Scientist: Which surface of the target does this minibinder cover?

Colleague: A mostly helical face of the Bacillus anthracis UPF0758 protein BAMEG_4721, where hydrophobic side chains lie among charged ones. The structures and changes in binding are all computed, not measured.

Scientist: The target sequence is: MNGIRDVVKEEQPRERLLLEGAGSLSNRELLAVLLRTGSKEESVLKLSDKILHHFDGLRMLKDATLEELVSIHGVGVAKATQLIAAFELGRRMVRLEYQNRYSIRSPEDCATYMMEEMRFLQQEHFVCLYLNTKNQVIHRQTIFIGSLNSSIVHPREVFKEAFRRAAASIICLHNHPSGDPAPSREDIEVTKRLVECGRIIGIEVLDHIIIGDHKFVSLKEKGHI

The 78-residue starting binder is: MSEEERREYYASLFRRIYDDPEYIKQLSEGNLEGIVRLMRDPDYLLRVVPDIKVDDIYDVMAMVLVELSDVLRAKENQ

Call the best design so far the parent sequence. How does the variant with I35V and S69A stack up against it?

Colleague: Ahead in predicted binding, so both substitutions carry forward. Binder position 35, in helix 3, has no lasting target contact either way. In helix 5, A69 meets the target's C197 and I200 as serine does. Losing a hydroxyl plausibly suits that nonpolar spot, though neither substitution is tested alone.

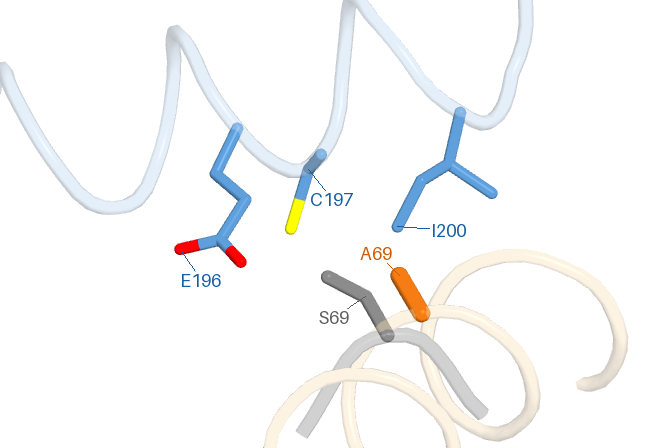
S69A beside target E196, C197 and I200, with the old side chain gray, the new one orange and target residues blue. Throughout, dashed lines are the polar contacts of just the one model drawn; a bond that most other predictions lack is treated as absent in the text.

Scientist: Do D43A and M63T make this a weaker binder?

Colleague: Not weaker, just about equivalent in the prediction, and the parent sequence stays. In binder helix 4, A43 gives up a salt bridge to target R59. In helix 5, T63 only grazes target R156, which methionine rests against. Binder V54 gains contact with target E20, perhaps compensating.

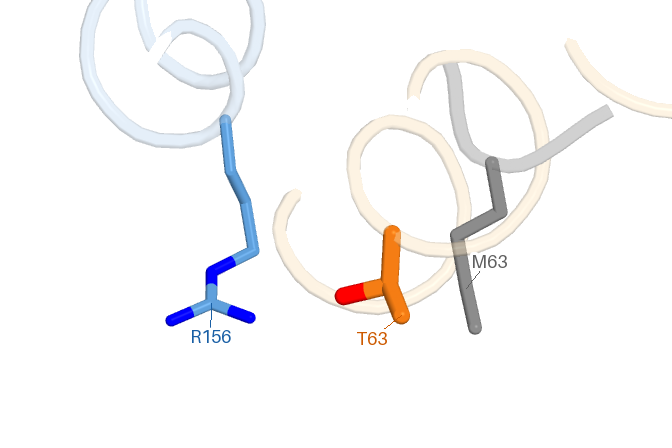
M63T beside target R156.

Scientist: Are R73Q and E76Q tolerated without loss of affinity?

Colleague: Yes, with predicted affinity about unchanged, so neither is kept. Near the end of helix 5, they remove like-charge pairings of binder R73 with target R193 and binder E76 with target E196. Any relief may be offset by binder L32 and V36 leaving target I200 and I201.

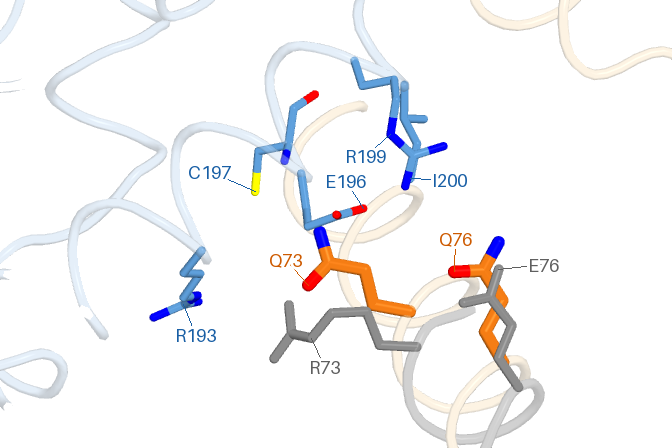
R73Q and E76Q with target R193, E196, C197, R199 and I200.

Scientist: How does the M63W and A69L variant compare with the parent sequence?

Colleague: Its predicted binding falls behind, and it is dropped. W63 still lies against target R156. L69 reaches target I201 as well as C197 and I200, while binder L72 loses I200. Leucine may prop the helix away, though tryptophan could share the blame.

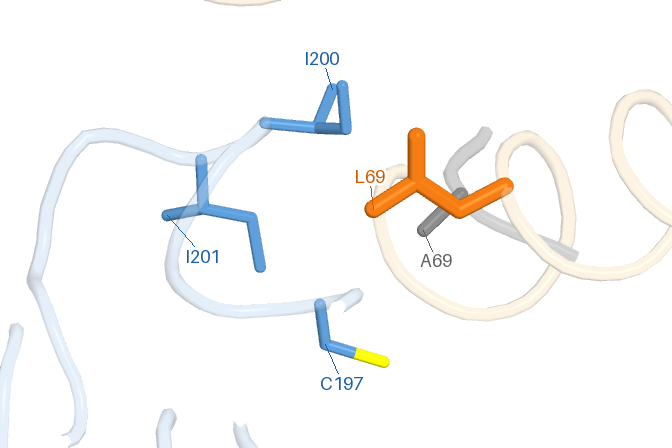
A69L with target C197, I200 and I201.

Scientist: Would Y58W with R73D weaken binding?

Colleague: Yes, greatly, by prediction, so both are discarded. In the parent sequence, Y58 on helix 5 leans on target F163 and R164, and R73 on target E196. The variant cannot be placed reliably, so its contacts are unknown. Tryptophan might fit poorly, or aspartate might repel E196.

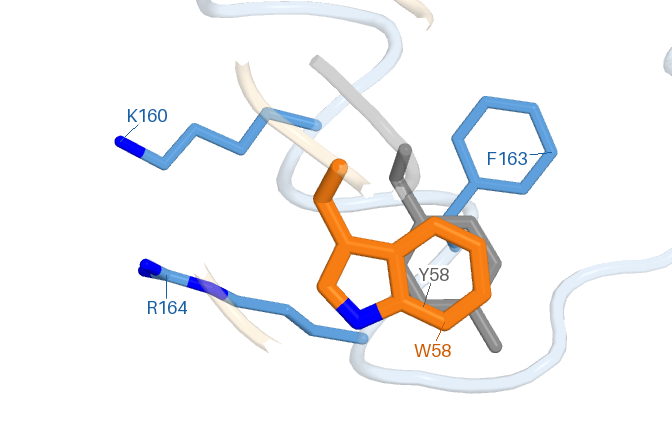
Y58W with target K160, F163 and R164.

Scientist: Can the binder take D20A, L72V and R73L without losing affinity?

Colleague: Yes, and predicted affinity even improves, making this the parent sequence. Binder loop position 20 stays off the target, and V72 keeps leucine's contact with target I200, although binder L32 loses its own. L73 removes the positive charge near target R193 and touches I200 as well as E196. Trading repulsion for hydrophobic contact is a likely explanation, but the substitutions come together.

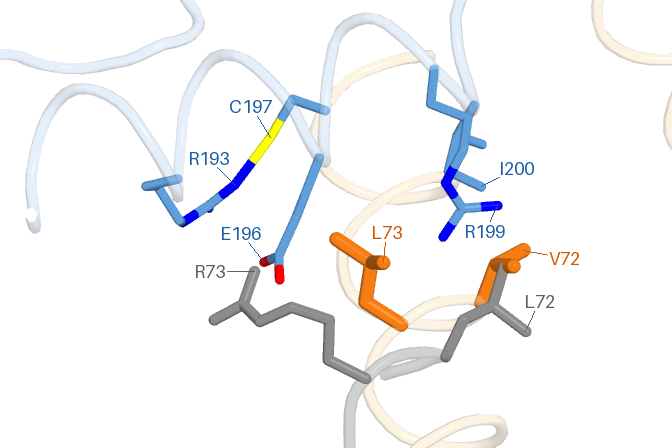
R73L and L72V with target R193, E196, C197, R199 and I200.

Scientist: Where does the L46R and M63S variant stand?

Colleague: Roughly level in computed binding, so it is not adopted. In helix 4, R46 loses leucine's faint touch on target N27, while S63 skims target R156 much as methionine now does. Binder D43 loses its salt bridge to target R59, again suggesting that this pairing is dispensable.

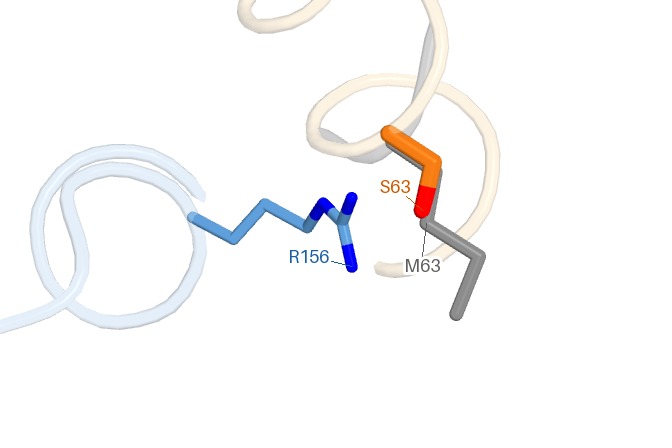
M63S beside target R156.

Scientist: Is the binder weaker with A69Y and E76V?

Colleague: Yes, it is predicted to be far weaker, and the parent sequence stands. No dependable binding arrangement emerges. Tyrosine may be too large for alanine's place against target C197 and I200, consistent with the leucine variant. Valine also cannot form the salt bridge that binder E76 now makes with target R199.

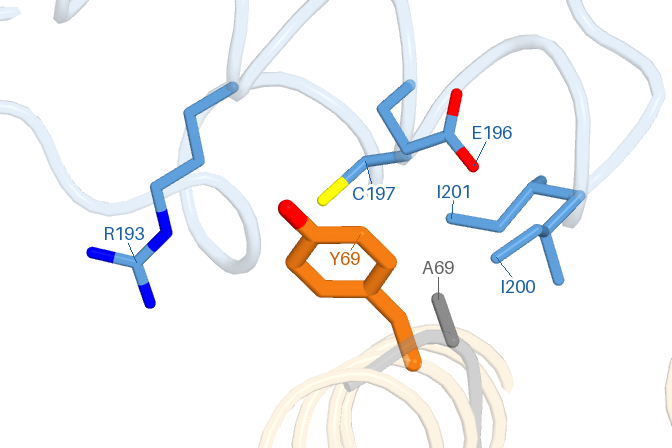
A69Y with target R193, E196, C197, I200 and I201.

Scientist: Does affinity survive Y58D and L73H?

Colleague: No, the predicted loss is large, and neither is kept. D58 retains tyrosine's target neighbours, K160, F163 and R164, and even forms a salt bridge with R164. H73 keeps target E196 but loses I200. The new charge pair probably cannot replace the nonpolar surface given up at these positions.

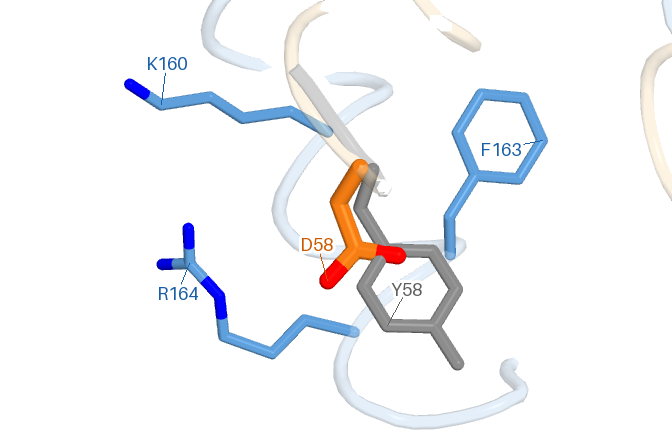
Y58D with target K160, F163 and R164.

Scientist: How do V54I and L73Y fare against the parent sequence?

Colleague: About even in predicted binding, so it stays. Early in helix 5, I54 rests against target L25 and S26 but lacks valine's backbone hydrogen bonds to G23 and L25. Y73 loses target I200. New salt bridges, from binder R47 to target D56 and binder D55 to target R164, may balance that.

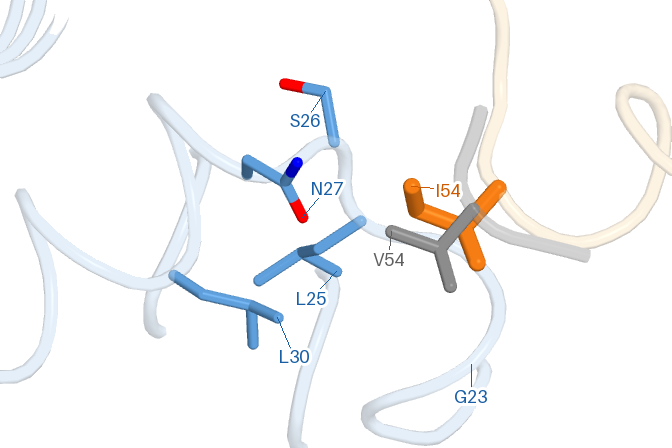
V54I with target G23, L25, S26, N27 and L30.

Scientist: Can you tell me whether V54P and L68F weaken the binder?

Colleague: It is predicted to be slightly stronger, in fact, and both carry forward. Proline, which has no backbone hydrogen to donate, loses valine's hydrogen bonds and all stable target contact. Further along helix 5, F68 reaches target I200, where leucine makes no lasting contact. That gain might help, as might proline stiffening the start of the helix.

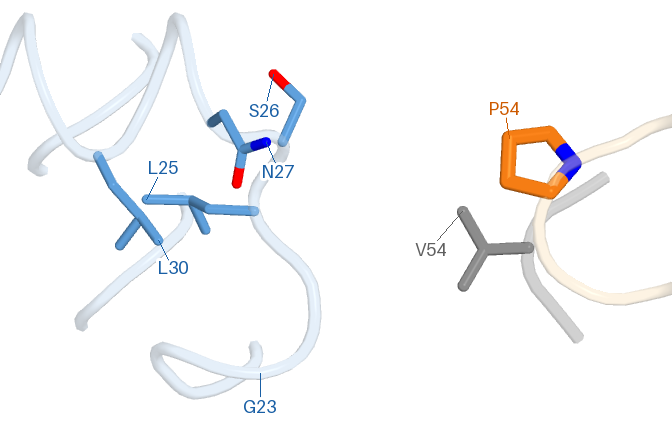
V54P with target G23, L25, S26, N27 and L30.

Scientist: Are R40V and the reversal F68L tolerated?

Colleague: No, predicted affinity drops, and the variant is set aside. From binder helix 3, R40 lies against target F163 and I203 and hydrogen-bonds to the backbone of I201 and G202. Valine's short, nonpolar side chain keeps only F163, and L68 loses target I200. Either loss could matter.

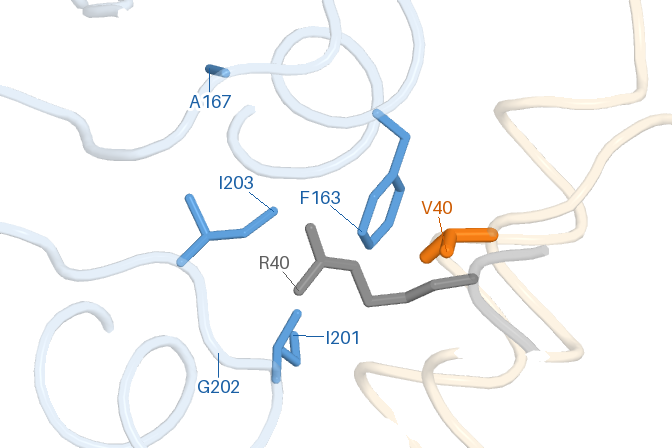
R40V with target F163, A167, I201, G202 and I203.

Scientist: How does F68L stack up when paired with N31E?

Colleague: Slightly ahead in predicted binding, and this becomes the parent sequence. Position 31, in helix 3, has no persistent target contact before or after, so its role is unexplained. The binder shifts: L68 keeps target I200, M39 gains target I201, and R40 now hydrogen-bonds to the backbone of I200. This hints that R40V drives the previous loss, though the shift clouds the comparison.

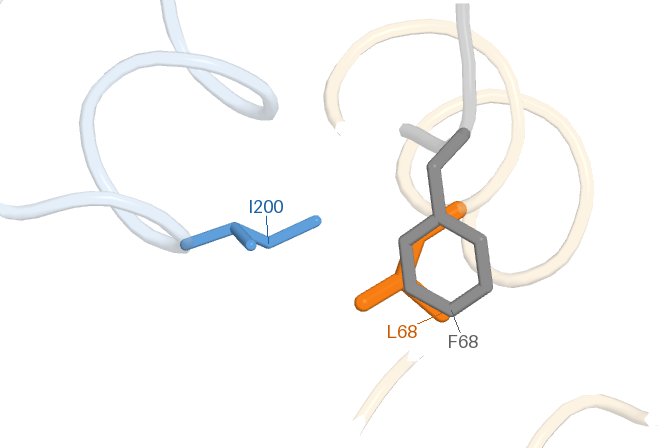
F68L beside target I200, with the old binder laid onto the new pose.

Scientist: Do M39Y and D43Y make binding weaker?

Colleague: No, it is expected to be about equivalent, and neither is adopted. From helix 3, Y39 extends beyond target I201 to F163 and I203. Y43 still touches target R59 but without the salt bridge, and binder R40 loses its hydrogen bond to target I200. Gains and losses may cancel.

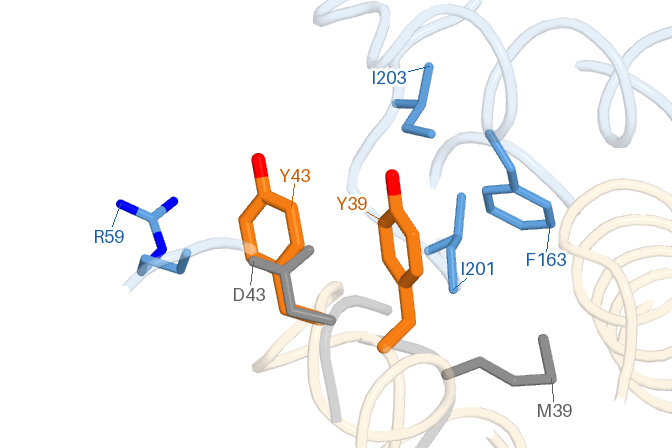
M39Y and D43Y with target R59, F163, I201 and I203.

Scientist: Which design is best overall?

Colleague: The one carrying D20A, N31E, I35V, V54P, S69A, L72V and R73L. It is predicted to bind far better than the start, with a confidently modelled interface.

Its sequence is: MSEEERREYYASLFRRIYDAPEYIKQLSEGELEGVVRLMRDPDYLLRVVPDIKPDDIYDVMAMVLVELADVVLAKENQ

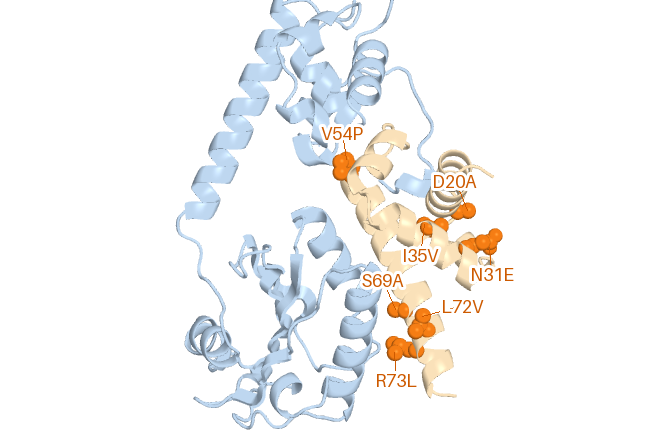
The final complex, with the target pale blue, the binder pale orange and side chains that differ from the start as orange spheres.

Scientist: So what does this target want from a binder?

Colleague: The predictions favor a largely hydrophobic face on binder helix 5. Its Y58, M61, A62, L65 and V66 cover the target around P155, F159 and F163, while its L65, L68 and A69 meet the patch around target C197, I200 and I201. Salt bridges border this core, from binder D55, D59 and D70 to target R164, R156 and R193, though no variant substitutes those residues.

Because substitutions come in groups, individual preferences remain inferences: a small residue at binder position 69, tyrosine at 58, leucine at 73, and arginine at 40 to reach the target backbone. Positions 43 and 63 appear forgiving of smaller side chains. The predictions argue against bulk at 69, tryptophan or aspartate at 58, aspartate or histidine at 73, and valine at 40.